The target is a DsbD family protein-disulfide reductase from Actinomycetes, possibly just one domain of the full protein. Its binding site combines a strand whose backbone is open to hydrogen bonding, a leucine-rich patch, and loops full of glycine and proline, with a few charged residues alongside.

Target sequence: MRWTVLLLATFLTGCGPGQSPATARFTAGDVDVSIAATADMVKVTFRPTRPGFHIYSLDLPPGGLGIPTRVGVRAGLKATGAPSANKAERQLDLPPLGEKLAVYPDGPVTVSLPVQRTDGTAQIVVSYGACSRSVCLPPVIDRTTTMPLPA

The starting design was an 86-residue minibinder: QFKSFFLKLENLDPNEPEISDIEAIAELVRDFLEEKGLDVEVSGDKEEKEINIKIPKDQELSGLILRELMERLKENFGVKFDFFLQ

All structures and binding outcomes here are predictions from a modelled interface, not measurements.

In the starting complex, the binder's fourth strand lay along the target's strand, with backbone hydrogen bonds from binder Phe83 to target Cys136 and from binder Leu85 to target Ser134. The binder's second helix met the neighbouring loops, covering target Ile67, Pro138, Pro139 and Ile141. Each candidate was made by editing the best binder so far, called the parent, and was compared with it.

The first candidate combined F84Y and L85K, and it ranked far lower. In the parent's fourth strand, Phe84 rested on target Val135, while Leu85 nestled among target Leu94, Pro96 and Leu97. The model found no reliable placement for the edited binder. A charged lysine in that greasy patch is a plausible cause, although the tyrosine may have contributed.

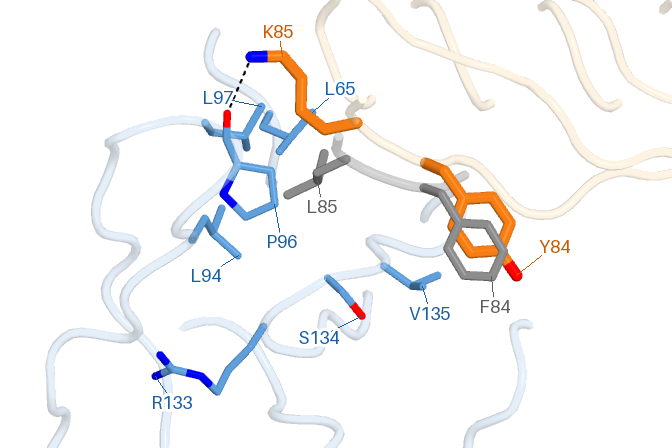
L85K and F84Y near target Leu94, Pro96, Leu97 and Val135, with old side chains in gray, new ones in orange and target residues in blue. Each close-up shows one of several predicted models, with close polar atoms joined by dashes; the description keeps to bonds found in a majority of the models.

R67A, in the second helix, was expected to enhance affinity greatly, and this candidate became the parent. Alanine kept the arginine's contacts with target Pro139 and Ile141, and binder Leu85 gained one with target Leu65. The arginine had formed no salt bridge with the target, so a small nonpolar group probably suited this hydrophobic surface better than a long, charged one.

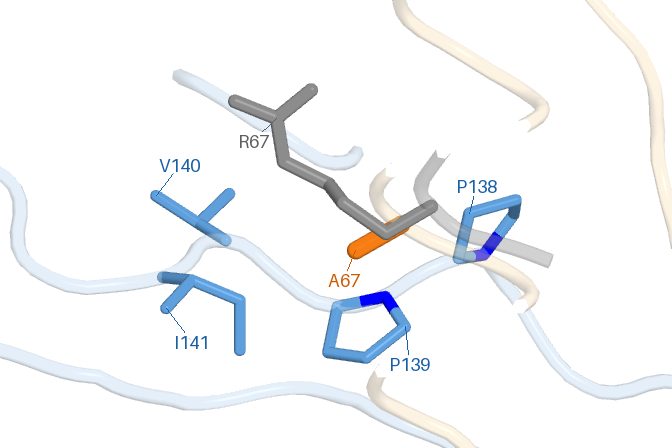
R67A beside target Pro138, Pro139, Val140 and Ile141.

With E60P and L85I, the modelled interaction got weaker. Binder position 60, in a loop, had no stable contact with the target as either residue. Isoleucine at 85 preserved most of the leucine's contacts but lost target Leu65. Its branch near the backbone may fit the patch less well, or the proline may have strained the loop.

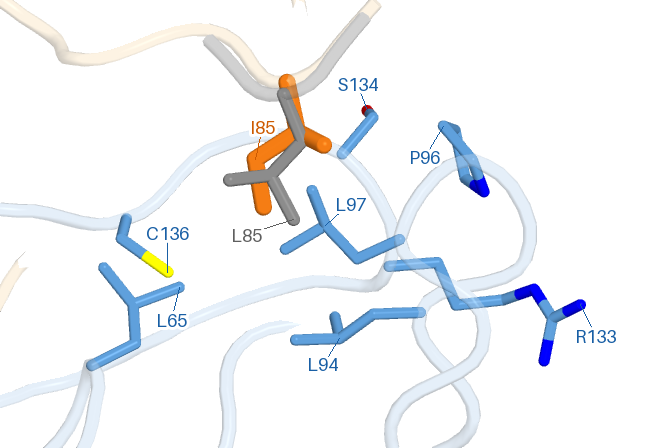
L85I among target Leu65, Leu94, Pro96 and Leu97.

F84I on its own left the ranking about the same and was not kept. Both side chains lay against target Val135, which suggests that this strand position did not need an aromatic ring.

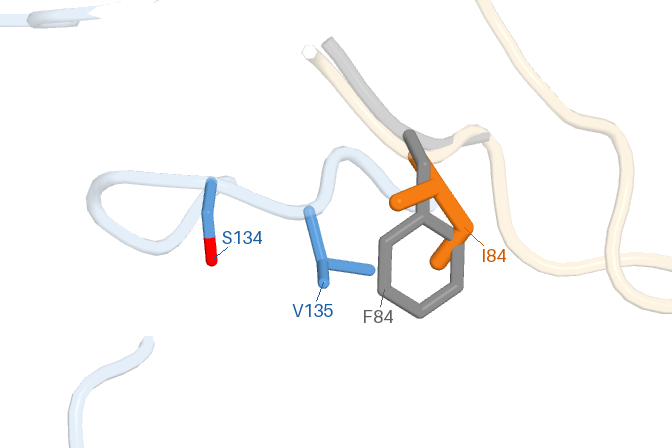
F84I next to target Ser134 and Val135.

The candidate carrying L61R and F81H was far less likely to bind, by the model. The parent's loop residue Leu61 only grazed target Leu65, while its strand residue Phe81 sat against target Pro138. No dependable complex emerged after the edits. Aromatic rings often stack well on proline, and the smaller, more polar histidine may have done so poorly, but the added arginine could also have been responsible.

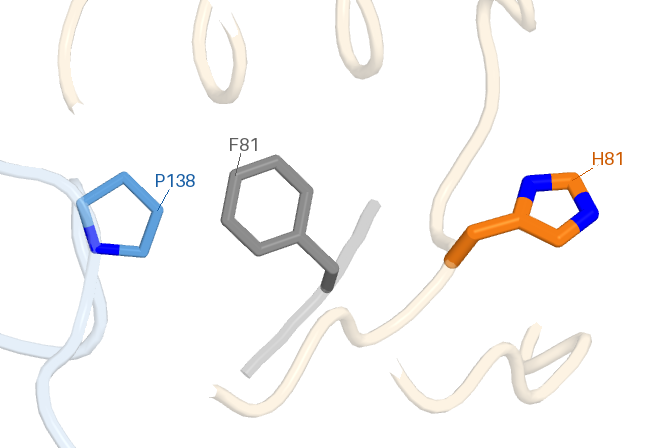
F81H by target Pro138, with the variant laid onto the parent's pose.

For F83V together with L85F, the predicted effect was negative. Valine at 83 held the backbone hydrogen bond to target Cys136 but no longer reached target Leu65. Phenylalanine at 85 spread onto target Cys131, Arg133, Val135 and Cys136, and binder Lys3 gained a contact with target Leu97 and a salt bridge to Glu99. The wider footprint did not translate into a better rank, and the contacts do not show which edit was costly.

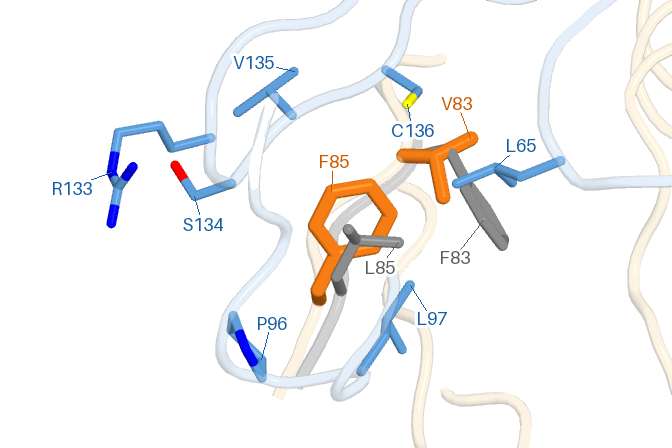
L85F and F83V with target Leu65, Pro96, Leu97 and Arg133 through Cys136.

F81L was expected to reduce affinity sharply. With leucine replacing the ring that had covered target Pro138, the binder could not be placed with confidence. Since this was a single edit, it suggests that hydrophobicity alone was insufficient here and that the size or flat face of phenylalanine mattered.

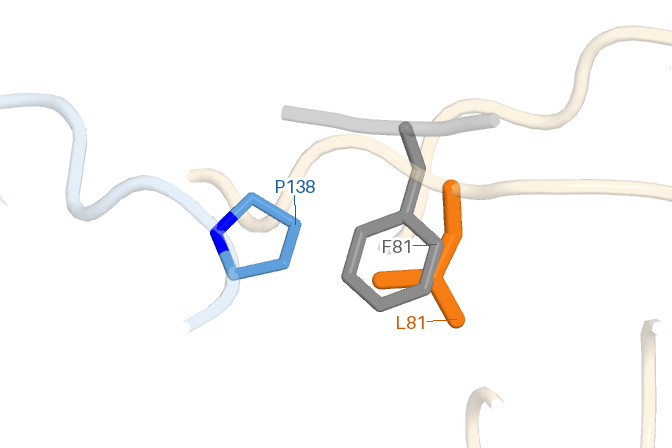
F81L opposite target Pro138.

Pairing F5L with D82P made the modelled interaction much weaker. In the parent, Phe5 on the first strand touched target Leu97, and Asp82 formed a salt bridge with target Arg50 while leaning on Val135. The candidate had no trustworthy bound structure. Proline removes the charge and tends to disrupt strands, making it the likelier culprit, though the two edits were not separated.

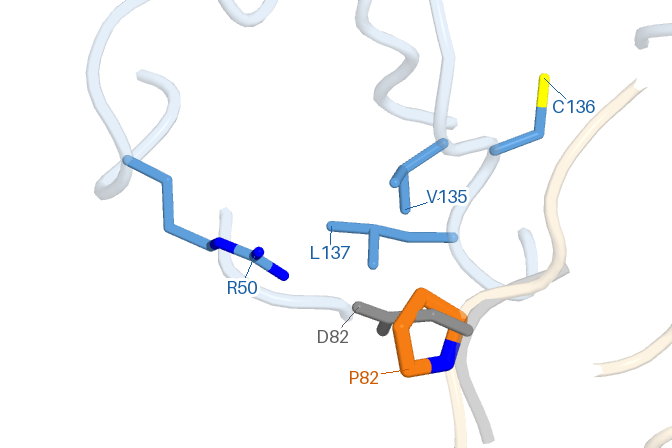
D82P near target Arg50, Val135, Cys136 and Leu137.

D82E plus L85F ranked far below the parent. Glutamate retained the salt bridge to target Arg50 and stayed close to the like-charged Asp30, but its packing shifted from target Val135 to Leu137. Phenylalanine at 85 again reached extra target residues, including Cys131 and Arg133. Either larger side chain could have disturbed the fit between the strands.

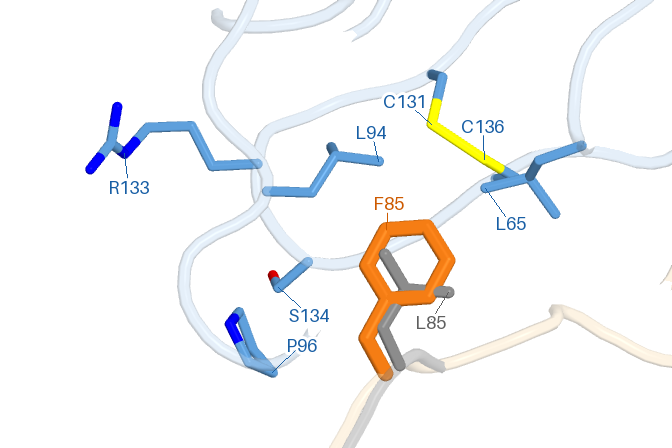
L85F amid target Leu65, Leu94, Pro96, Cys131 and Arg133.

The predicted effect of F5Y with D82E was strongly negative. Tyrosine touched target Leu97 just as phenylalanine had, while glutamate again traded target Val135 for Leu137. Two large losses sharing D82E hint that the length of this acid mattered even with the salt bridge intact, although it was never tested alone.

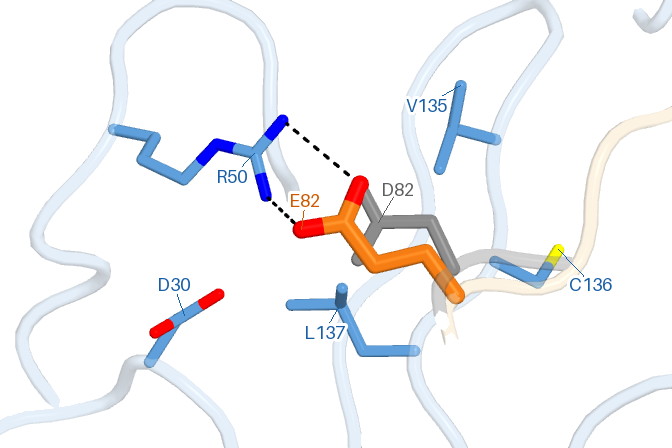
D82E with target Asp30, Arg50, Val135 and Leu137.

S62A made the binder much less likely to bind, by the model. Serine and alanine both just brushed target Gly63, Gly64 and Leu65, so the contacts do not explain the result. One possibility lies within the binder: Ser62 directly precedes the second helix, where a hydroxyl can cap the exposed backbone and a methyl cannot.

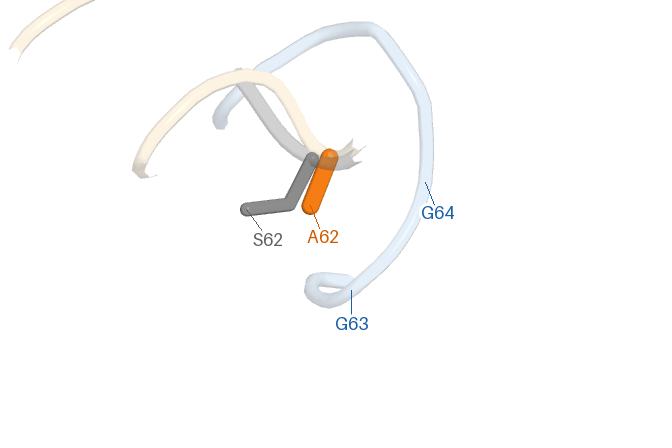
S62A beside target Gly63 and Gly64.

With F83L and F84I, the modelled interaction got stronger, and both edits passed into the new parent. Leucine at 83 kept its packing and backbone hydrogen bond with target Cys136 while giving up Leu65, and isoleucine at 84 stayed on target Val135. Because F84I alone had been neutral, the gain probably came from F83L or from the combination. Leucine may simply have fitted more comfortably, as no new contact accounts for it.

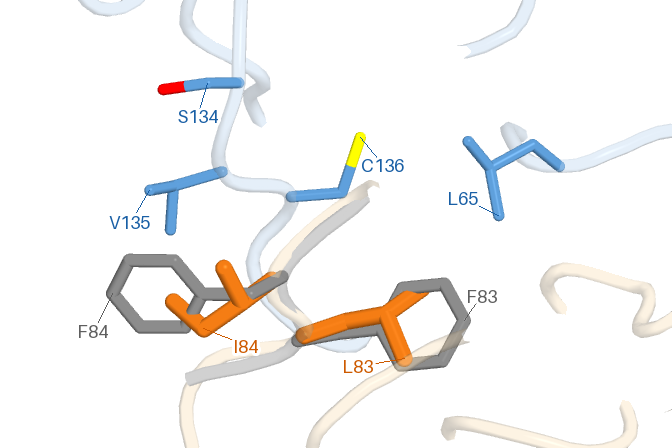
F83L and F84I against target Leu65, Ser134, Val135 and Cys136.

F5M was expected to leave affinity roughly unchanged, so the parent stayed. Methionine lost the steady contact with target Leu97, while binder Leu66 picked one up with target Pro139. Either the ring at position 5 contributed little, or the two changes offset each other.

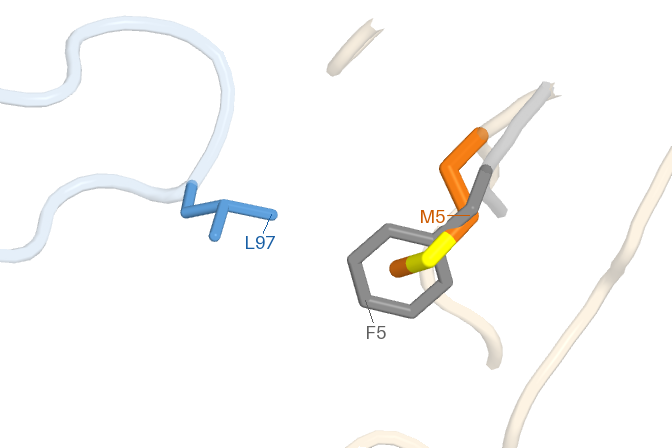
F5M near target Leu97.

L85R ranked far lower. Arginine kept the backbone pairing with target Ser134 and added hydrogen bonds to the backbones of target Ser132 and Arg133, but it lost contact with target Leu65 and Pro96. The new polar bonds apparently could not repay the cost of swapping a well-fitted leucine for a charge at a hydrophobic patch.

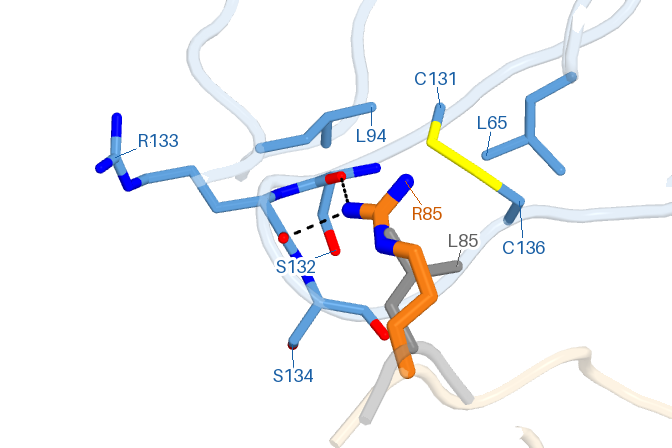
L85R with target Leu65, Leu94, Ser132, Arg133 and Ser134.

For F6K with M70G, the predicted effect was positive, and the pair was carried forward. Binder position 6 made no lasting target contact before or after. In the second helix, Met70 had pressed on target Pro138, which glycine hardly reached, and a salt bridge appeared between binder Lys80 and target Asp30. Removing bulk may have let the binder settle differently, but neither edit can be credited alone.

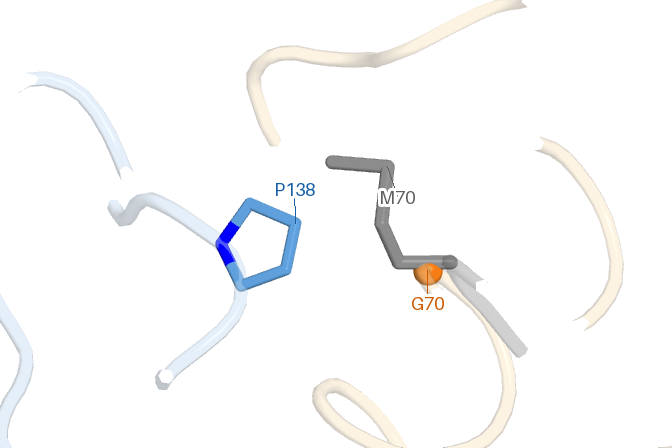
M70G beside target Pro138.

G63Y was expected to reduce affinity. At the start of the second helix, binder Gly63 made a backbone hydrogen bond to target Gly64. Tyrosine kept that bond and added broad contacts, including target Pro62, Leu65, Ile67 and Pro139, but binder Leu64 lost its hold on target Ile67. The ring may have displaced useful packing where the backbones came close.

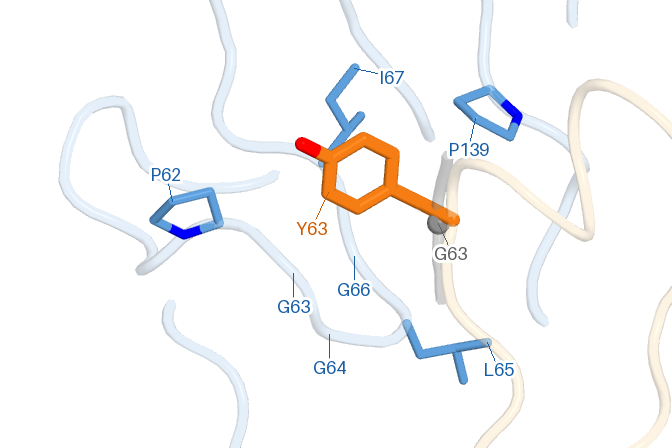
G63Y along target Pro62 through Ile67 and Pro139.

Combining G63M and A67L weakened the modelled interaction greatly. Methionine added contacts with the target's loops, and leucine touched target Pro139 and Ile141 as alanine had. Elsewhere, binder Leu64, Lys80 and Phe81 parted from target Ile67, Asp30 and Pro138, respectively, although binder Lys3 gained a salt bridge to target Glu99. The pattern suggests that extra bulk on the helix wedged other parts of the interface apart.

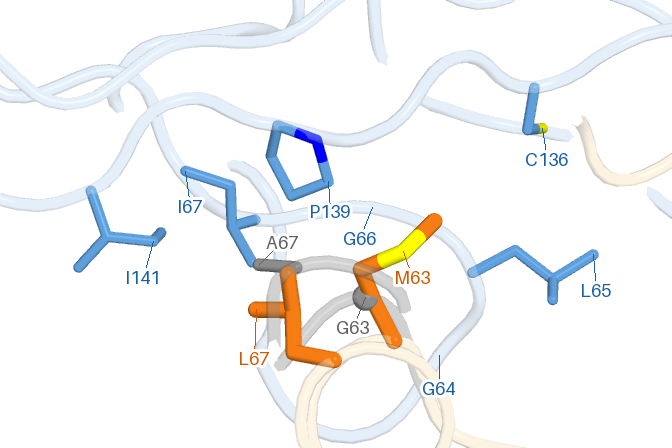
G63M and A67L facing target Gly64 through Ile67, Pro139 and Ile141.

The candidate with S20P and L61I ranked about level with the parent and was not adopted. Both edits lay in binder loops. Position 20 had no consistent target contact, and position 61 only skimmed target Leu65 with either side chain, which fits the lack of change.

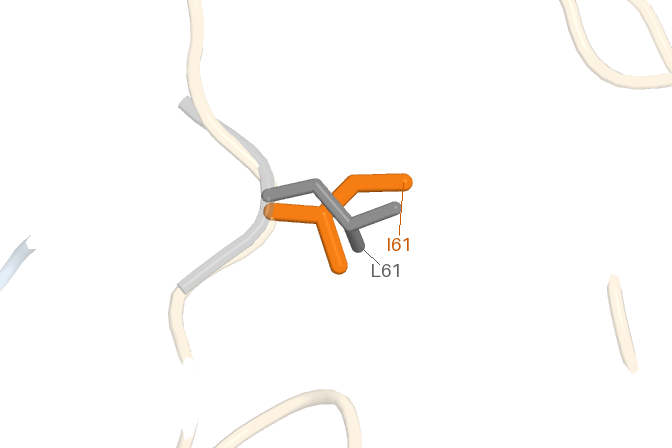
L61I, with no target residue close enough to be drawn.

L61Y with L85R left the binder far less likely to bind, by the model. Tyrosine made firmer contact with target Leu65. Arginine again bonded to the backbones of target Ser132 and Arg133, but this time it left Leu94, Pro96 and Leu97 altogether. Binder Phe5 also lost target Leu97, and binder Ile84 lost target Val135. Given its earlier result alone, L85R could explain the drop.

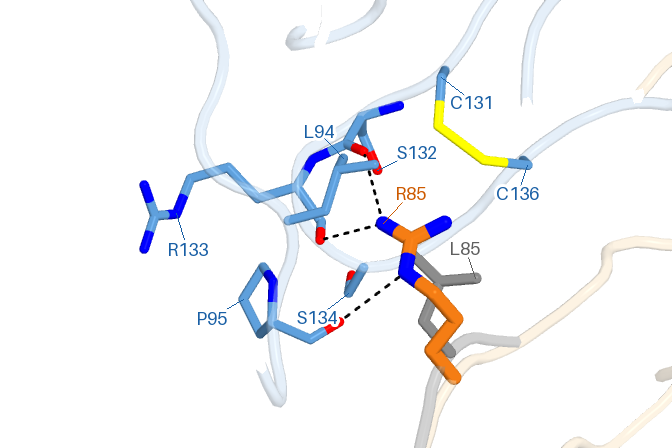
L85R near target Leu94, Pro95, Ser132, Arg133 and Ser134.

The best design overall carried F6K, R67A, M70G, F83L and F84I, and it ranked far higher than the start, with a confidently predicted interface.

Its sequence: QFKSFKLKLENLDPNEPEISDIEAIAELVRDFLEEKGLDVEVSGDKEEKEINIKIPKDQELSGLILAELGERLKENFGVKFDLILQ

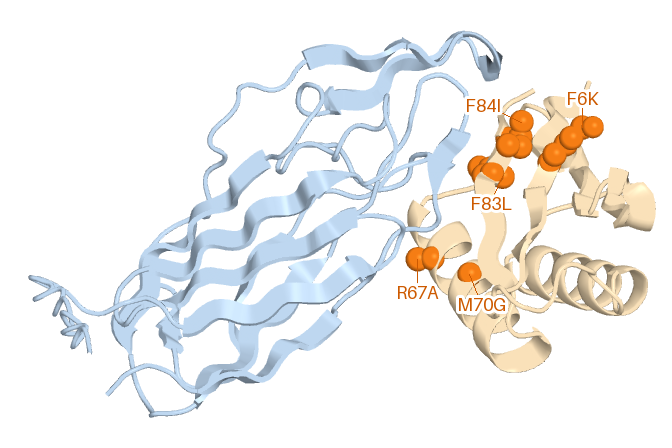
The final complex, with the target in pale blue, the binder in pale orange and side chains that differ from the start as orange spheres.

Against this target, the predictions favor a binder strand that pairs with the backbone of target Ser134 and Cys136 and carries closely fitted side chains. On the binder, that means phenylalanine at 81 for target Pro138, the short acid aspartate at 82 for target Arg50, leucine at 83 for target Cys136, and a hydrophobic residue such as isoleucine at 84 for target Val135. Binder position 85 favors leucine against target Leu94, Pro96 and Leu97: every candidate that replaced it ranked lower, and a positive charge there always came with a large loss. Binder Lys80 can add a salt bridge to target Asp30.

On the binder's second helix, the predictions favor small residues, with glycine at 63, alanine at 67 and possibly glycine at 70, alongside Leu64 resting on target Ile67. Binder Ser62 is worth keeping despite its faint contact. The things to avoid are bulk on that helix face, charge in the leucine patch, and probably proline in the pairing strand. Extra contacts alone were a poor guide, as several candidates touched more of the target and still ranked lower.